Interviewer: The target is a winged helix-turn-helix DNA-binding protein from Streptosporangiaceae, possibly just one domain of it: MTSDGDHPGRHSWTFLSNHAHVLACLDRDPDATMREVAAQVGITLRGVQAIVADLAREGYVHVERQGRRNHYTVLRDRPLRHPLERHASVGGLLGALRPEQAAHRADVG

The starting antibody Fv, numbered sequentially along each chain, is: VH: QVQLQQSGAELVKPGASVKISCKASGYTFTSYYMNWVKQRPGKGLEWIGQINPRFGFTNYNGKFKGKATLTADKSSSTAYMQFSSLTSEDSAVYFCARDGIDLFAGFEYWGQGTTLTVSS VL: DIQMTQTTSSLSASLGDRVSISCRASQDIDDQLNWYQQKPDGTVKLLIHYADTLQSGVPSRFSGSGFGTDYSLTITNLEQEDIATYFCQQNEIFPTTFGAGTKLEIK

Here is the predicted structure of the unmutated complex.
Amino acid sequence: MTSDGDHPGRHSWTFLSNHAHVLACLDRDPDATMREVAAQVGITLRGVQAIVADLAREGYVHVERQGRRNHYTVLRDRPLRHPLERHASVGGLLGALRPEQAAHRADVG
Amino acid sequence: QVQLQQSGAELVKPGASVKISCKASGYTFTSYYMNWVKQRPGKGLEWIGQINPRFGFTNYNGKFKGKATLTADKSSSTAYMQFSSLTSEDSAVYFCARDGIDLFAGFEYWGQGTTLTVSS
Amino acid sequence: DIQMTQTTSSLSASLGDRVSISCRASQDIDDQLNWYQQKPDGTVKLLIHYADTLQSGVPSRFSGSGFGTDYSLTITNLEQEDIATYFCQQNEIFPTTFGAGTKLEIK
């Protein structure tokens, strides 16, 4: 049975909120601009700014100047918020979301 | 009705330390960053830094790092700014100001200002 | 740091006039531009955020415009209470920075 290829359009839903998507972007690129994050997540600039404010106010992201750009530190040890998730850490979530594949073949040992 | 009430004017000698307070009311103190701003006559406004009152995280303008220390007391809903090693260049009016809708919007509410005079 | 320039340090106008105050950033700030009014008694009030969004409670005779590096605040139908100094602020990149201010006087 062949398929018609990849699904090129928009999805009607995603498994995770845009708060998680923004966290993933900032964890991967701490020096990203808010416009760059908005493009990656697929939302407006104002939407990303609102999400970053939520994350900063709740202690999930810390922002400061580093070099010539804002630098965003994701606080990976913090627990997730929902009761169903609160025993997991931000770091655990982000590990599952990284585009890097599962660990490559281990070296011969 | 949000209000930021700052401590009164200070007259101090060079080399001294001073601590200025900013008492917040009318909103949840721990839900917003508190900012501090310096104004010298004819020099406009300079941002000193900000504090997340819930977690104590701070972010300073490099010009004031080591000069100013920002703290917050959640139980009294009061933010503090302490200066050390004062010089005449520190004579100014100092404002506390709460951020608005998000971190990138303007400072929505301002205290009345605290005049600091450093004089020998 | 991003430098914010208000080239006009003071201006004088008549009641009922329309004035515009300019503000230029040293680099693109993506509309992260706020305007403040400081009355002669020292009190400071946010007028506009995100370049053109009027803060609640601010009269509609105030408006903001611009993009990129060039922004302006426009006041129409000037009233006596508009005697103040007006500051722009960029909040795109820390440290957030302010213009030197434009003092408005009404004859």
């Amino acid at each position: 049975m062949t398929s018609d290829g990849d699904h090129p359009g928009r999805h009607s839903w995603t498994f995770l909120s845009n708060h998680a998507h923004v966290l993933a972007c900032l964890d991967r690129d701490p020096d990203a601009t808010m416009r760059e994050v908005a493009a990656q997540v697929g939302i407006t600039l104002r939407g990303v700014q609102a999400i970053v404010a939520d994350l900063a106010r709740e202690g999930y992201v810390h922002v400061e100047r580093q070099g010539r750009r804002n630098h965003y530190t994701v606080l990976r040890d913090r627990p997730l918020r929902h009761p169903l998730e609160r025993h997991a850490s931000v770091g655990g979530l982000l590990g599952a979301l990284r585009p890097e594949q599962a660990a490559h073949r281990a070296d011969v040992g | 009705q949000v209000q930021l009430q700052q401590s009164g004017a200070e007259l101090v000698k060079p080399g001294a330390s001073v601590k200025i307070s900013c008492k917040a009311s009318g909103y949840t103190f721990t839900s917003y960053y508190m900012n501090w701003v310096k104004q010298r006559p004819g020099k406009g406004l300079e941002w000193i830094g900000q504090i997340n009152p819930r977690f104590g995280f701070t972010n300073y303008n490099g010009k004031f790092k080591g000069k100013a220390t920002l703290t917050a007391d959640k139980s009294s809903s009061t933010a503090y700014m302490q200066f050390s090693s004062l010089t005449s260049e520190d004579s100014a009016v100092y404002f506390c100001a709460r951020d608005g809708i998000d971190l990138f919007a303007g400072f929505e509410y301002w205290g009345q200002g605290t005049t600091l005079t450093v004089s020998s | 740091d991003i430098q914010m320039t208000q080239t006009t340090s003071s201006l004088s106008a008549s009641l009922g006039d329309r004035v515009s105050i300019s503000c230029r950033a040293s680099q693109d700030i993506d509309d992260q531009l706020n305007w403040y009014q400081q009355k002669p008694d020292g009190t400071v009030k946010l007028l506009i955020h995100y370049a053109d969004t009027l803060q609640s409670g601010v009269p509609s005779r105030f408006s903001g415009s611009g993009f990129g590096t060039d922004y302006s605040l426009t006041i129409t139908n000037l009233e006596q209470e508009d005697i103040a100094t007006y500051f722009c602020q960029q909040n795109e990149i820390f440290p957030t920075t302010f213009g030197a201010g434009t003092k408005l006087e009404i004859k």

Designer: Every structure and every statement about binding here comes from computation, not experiment.

Interviewer: The first mutant combines VH R54K and VH I101W. The arginine forms a salt bridge with target E58, and the isoleucine's backbone hydrogen-bonds to target R57. What happens?

Designer: It scores below the starting design, which remains our reference. No reliable complex emerges, so there are no new contacts to explain the drop.

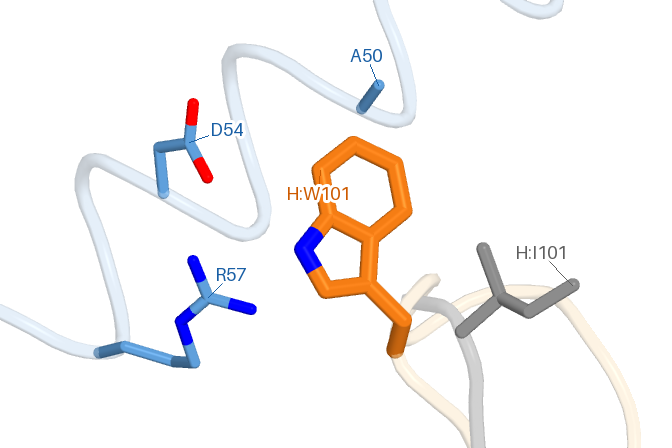
VH I101W near target A50, D54 and R57, with the old side chain gray, the new one orange and target residues blue. Here and below, any dashes link polar atoms that lie close in one sampled model; only those that persist from model to model count as bonds in the text.

Interviewer: What about VL D31E with VL F94W? The aspartate grazes target R46, while the phenylalanine rests against target V63 and makes backbone hydrogen bonds to R65 and N70.

Designer: Computed binding goes down sharply, and the binder's placement is uncertain. Tryptophan may be too bulky beside that backbone pairing, but either replacement could be responsible.

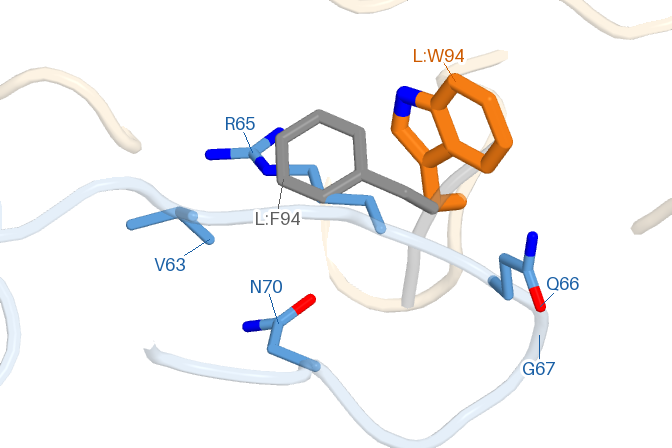
VL F94W with target V63, R65 and N70.

Interviewer: Take VL Y50H and VL E92N. The tyrosine lies against target R46, and the glutamate's backbone hydrogen-bonds to target N70.

Designer: Predicted affinity rises, and this mutant becomes the reference. VL N92 keeps the backbone bond. VL H50 still meets R46 and adds a hydrogen bond to target Q49. A compact polar ring plausibly suits that polar helix face, though this pair alone cannot assign credit.

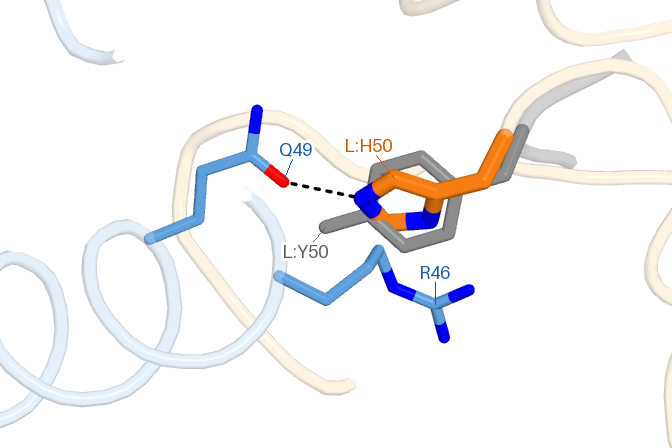
VL Y50H with target R46 and Q49.

Interviewer: And VH S31Q with VL N92S? The serine only brushes target R57, and the asparagine has that backbone bond to N70.

Designer: This one scores below the reference. VH Q31 also only brushes R57, VL S92 keeps the bond, and VH I101 gains a backbone hydrogen bond to R57. The contacts don't explain the loss.

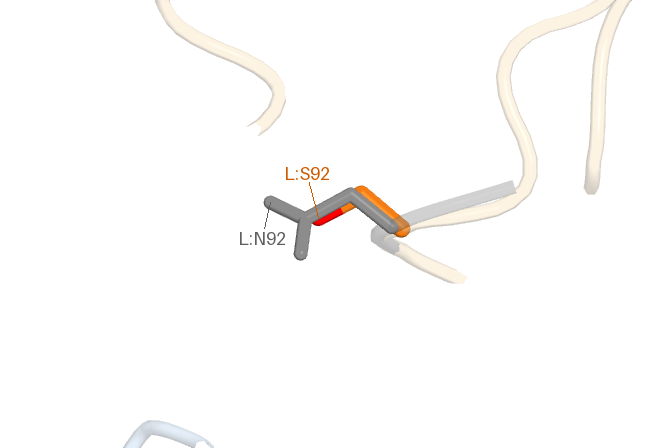
VL N92S, with no target residue near enough to be drawn.

Interviewer: VH D102, in CDR-H3, sits against target Q49. How does VH D102S fare?

Designer: It is predicted to bind much more weakly, with no dependable pose. Serine is shorter and uncharged, so aspartate's shape or charge may matter near this arginine-bearing helix.

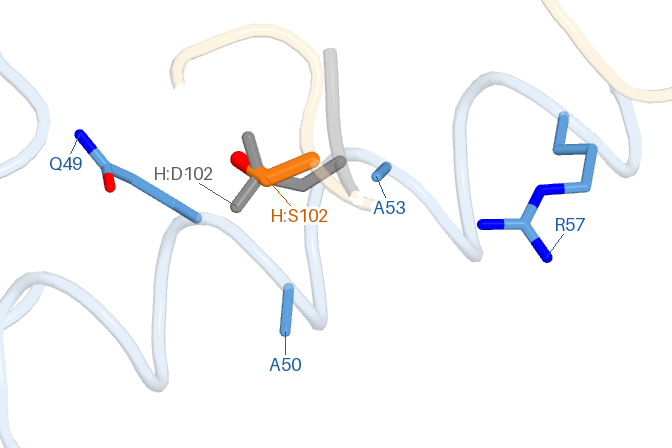
VH D102S with target Q49, A50, A53 and R57.

Interviewer: VH F55, in CDR-H2, covers target E58, G59 and R78. What does VH F55H do?

Designer: Predicted affinity falls steeply, and the complex cannot be placed with confidence. My inference is that histidine, smaller and more polar, covers that end of the target helix less well.

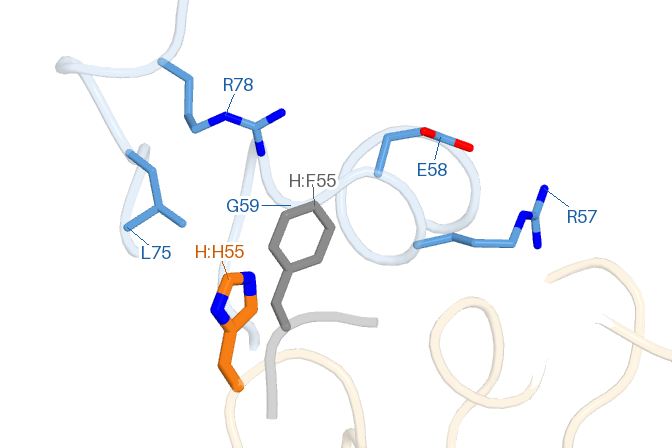
VH F55H with target E58, G59 and R78.

Interviewer: How about VH Y33G? That CDR-H1 tyrosine presses against target A56 and R57.

Designer: The mutant scores far below the reference, with no trustworthy pose. Glycine removes the whole side chain, probably leaving a gap against the helix and loosening the loop.

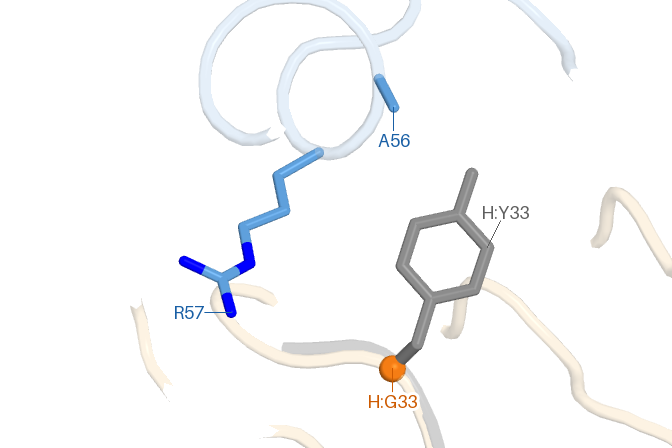
VH Y33G laid onto the earlier design's pose, with target A56 and R57.

Interviewer: Consider VH N59Y with VL I93T. The asparagine hydrogen-bonds to the backbone of target V63 and touches E64, while the isoleucine leans on target R65.

Designer: Computed binding drops a long way, and the arrangement is unresolved. Tyrosine might disrupt the bond to the strand, or threonine might offer R65 too little nonpolar surface. The effects can't be separated.

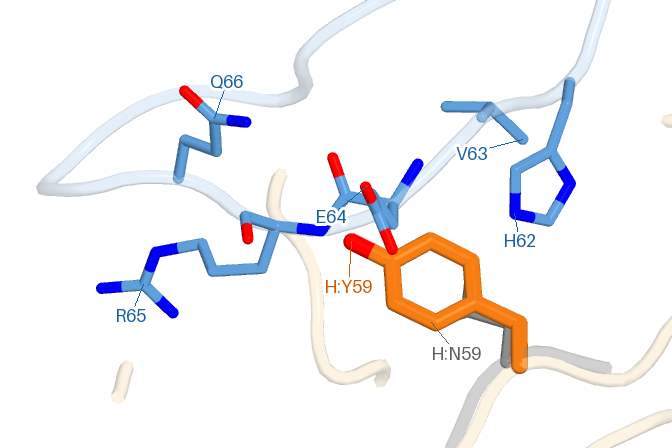
VH N59Y laid onto the earlier design's pose, with target V63, E64 and R65.

Interviewer: What if VL H50Y restores the tyrosine? The histidine contacts target R46 and hydrogen-bonds to Q49.

Designer: Predicted affinity falls markedly. Tyrosine touches both residues but lacks the hydrogen bond, and a gained backbone bond from VH I101 to target R57 doesn't compensate. This isolates VL position 50: with VL N92 present, histidine is favored, probably for its bond to Q49.

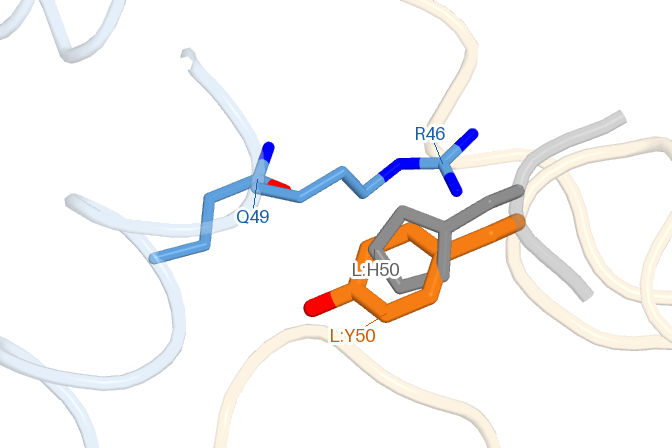
VL H50Y with target R46 and Q49.

Interviewer: And VH I101W alone? In the reference, the isoleucine makes only glancing contact with target R46 and R57.

Designer: Computed binding goes down substantially. Tryptophan merely skims target A50, A53 and R57. Meanwhile VH G100 loses its backbone bond to R57, and VL I93 loses contact with target R65. The large ring seems to shift the binder without finding a pocket.

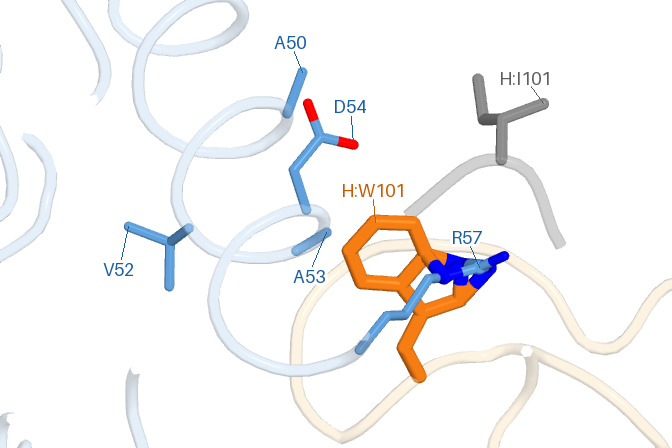
VH I101W with target A50, A53 and R57, the old binder laid onto the new pose.

Interviewer: Now VH F55Y with VL N92S. The phenylalanine covers target E58, G59 and R78, and the asparagine bonds to N70 through its backbone.

Designer: The pair is predicted to bind more weakly. VH Y55 keeps that packing and adds hydrogen bonds to R78 and the E58 backbone, while VL S92 keeps its bond. VH I101 bonds to target R57 and VL Q32 meets Q49, but VL I93 leaves R65. Extra hydrogen bonds don't guarantee a gain. VL N92S appears in both this mutant and an earlier lower-scoring one, but neither isolates it.

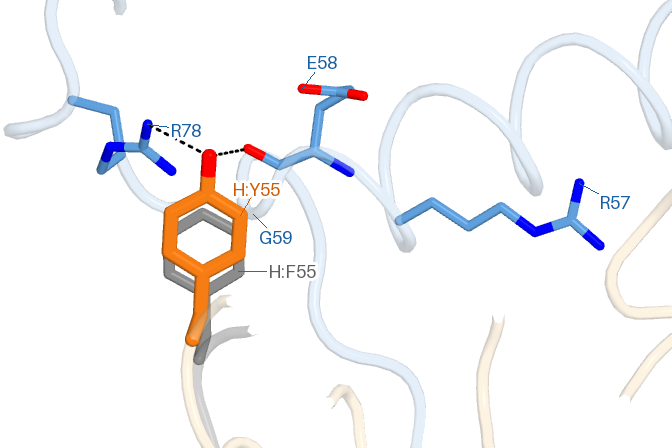
VH F55Y with target E58, G59 and R78.

Interviewer: VL I93, in CDR-L3, rests on target R65. What comes of VL I93L?

Designer: Computed binding goes up, making this the new reference. Leucine keeps R65 and also reaches target R69. It branches farther from the backbone than isoleucine, which likely helps it lie along the nonpolar stems of those arginines.

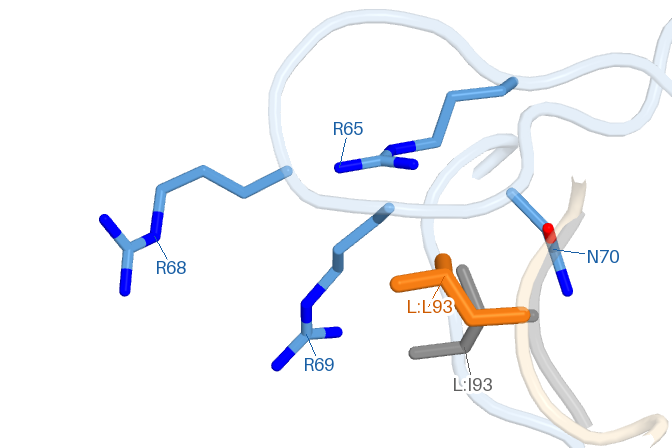
VL I93L with target R65 and R69.

Interviewer: Suppose we pair VH Y33F with VL L93S. The tyrosine contacts target A56 and R57, and the leucine contacts R65 and R69.

Designer: That scores far below the reference, and no convincing complex forms in the prediction. Serine presumably gives up leucine's packing, but the missing tyrosine hydroxyl could matter too.

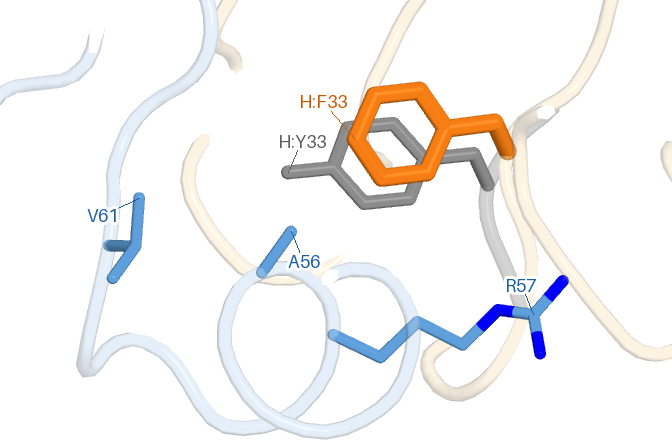
VH Y33F with target A56, R57 and V61.

Interviewer: What about VH F104L and VL T53V? The phenylalanine nestles against target M34 and Q49, and the threonine hydrogen-bonds to target R46.

Designer: Predicted affinity falls heavily. VH L104 only grazes target V52, and VL V53, lacking a hydroxyl, only grazes R46. VH D102 loses Q49, although VL Q32 gains it and VH I101 bonds to target R57. Both the lost aromatic packing and the lost hydrogen bond are plausible causes.

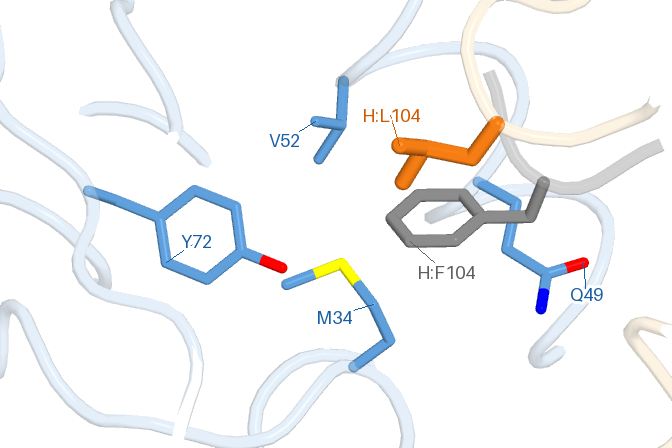
VH F104L with target M34, Q49, V52 and Y72.

Interviewer: Take VH R54K with VL F94Y. The arginine pairs with target E58 but sits near the positive R78. The phenylalanine touches target V63, with backbone bonds to R65 and N70.

Designer: This mutant is predicted to bind more tightly and takes over as the reference. VH K54 keeps the salt bridge without the close approach to R78, and VL Y94 keeps the phenylalanine's contacts. Reduced repulsion is a reasonable guess, but neither replacement is isolated, and VH R54K also appears in the lower-scoring pair with VH I101W.

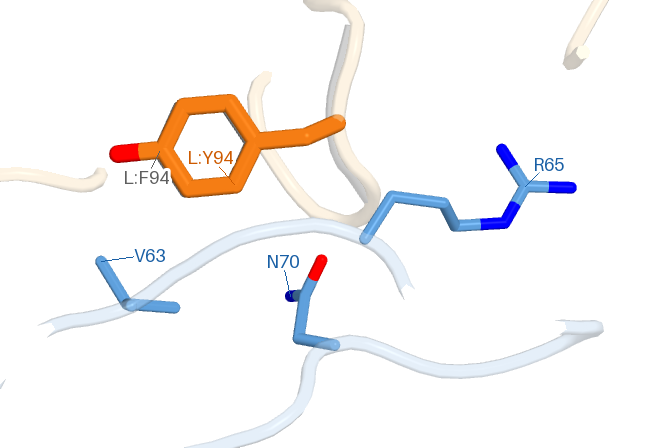
VL F94Y with target V63, R65 and N70.

Interviewer: VL Q32, in CDR-L1, has only slight contact with target Q49 in this reference. How does VL Q32Y do?

Designer: It scores far below the reference. Tyrosine both lies against Q49 and hydrogen-bonds to it, so the contacts don't account for the result. Crowding is possible, since VL H50, VH D102 and VH F104 already surround Q49.

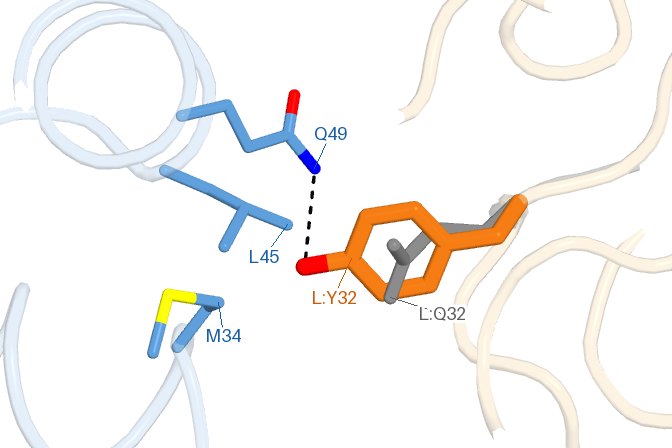
VL Q32Y with target M34, L45 and Q49.

Interviewer: And VH D102E, where the aspartate sits against target Q49?

Designer: Computed binding goes down. Glutamate trades that contact for a salt bridge with target R46, and VH S31 and VH I101 gain backbone bonds to target R57. Together with the serine result, this suggests that aspartate's fit against Q49 matters, and that charge alone is not enough.

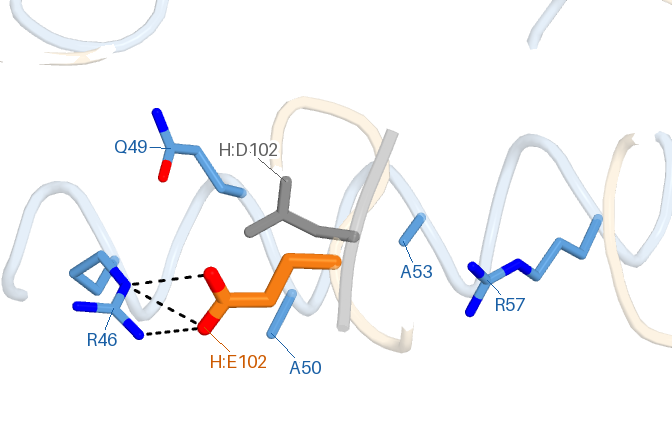
VH D102E with target R46, Q49 and R57.

Interviewer: Which design comes out best overall?

Designer: The one carrying VH R54K and VL Y50H, E92N, I93L and F94Y. It scores far above the start, and its interface is predicted with confidence. Its sequence is: VH: QVQLQQSGAELVKPGASVKISCKASGYTFTSYYMNWVKQRPGKGLEWIGQINPKFGFTNYNGKFKGKATLTADKSSSTAYMQFSSLTSEDSAVYFCARDGIDLFAGFEYWGQGTTLTVSS VL: DIQMTQTTSSLSASLGDRVSISCRASQDIDDQLNWYQQKPDGTVKLLIHHADTLQSGVPSRFSGSGFGTDYSLTITNLEQEDIATYFCQQNNLYPTTFGAGTKLEIK

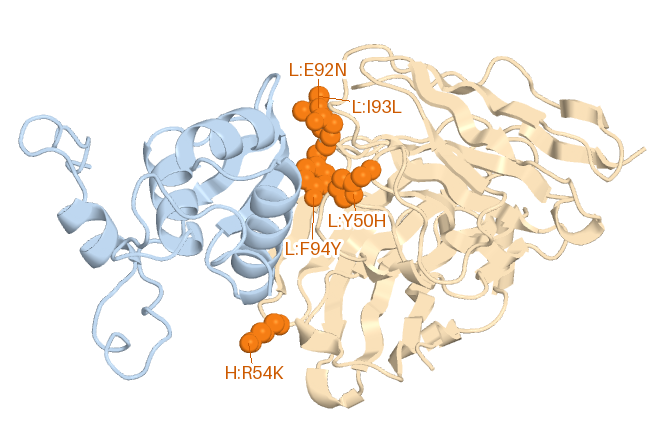
The whole final complex, with the target pale blue, the binder pale orange and side chains that differ from the start as orange spheres.

Interviewer: So what does this target want from a binder?

Designer: Along the target helix from R46 to E58, the predictions favor histidine at VL 50 and aspartate at VH 102 against Q49, with the hydroxyl of VL T53 bonding to R46 and the ring of VH F104 against M34, Q49, V52 and Y72. Target R57 is held by VH Y32 and Y33, a salt bridge from VH D99, and hydrogen bonds involving VH N52 and the VH G100 backbone. At the helix end, the best design uses lysine at VH 54 for E58 and phenylalanine at VH 55 over G59 and R78.

On the target's strands, the predictions favor leucine at VL 93 against R65 and R69. The best design also keeps an aromatic ring at VL 94 against V63, backbone bonds from VL 92 and 94, and the VH N59 bond to V63. The acidic VL D1 and D30 pair with target R65 and R35.

The predictions disfavor large rings at VH 101 and VL 32, tyrosine at VL 50, histidine at VH 55, glycine at VH 33, and serine or glutamate at VH 102. They also give no reason to chase extra polar contacts at the expense of an existing fit.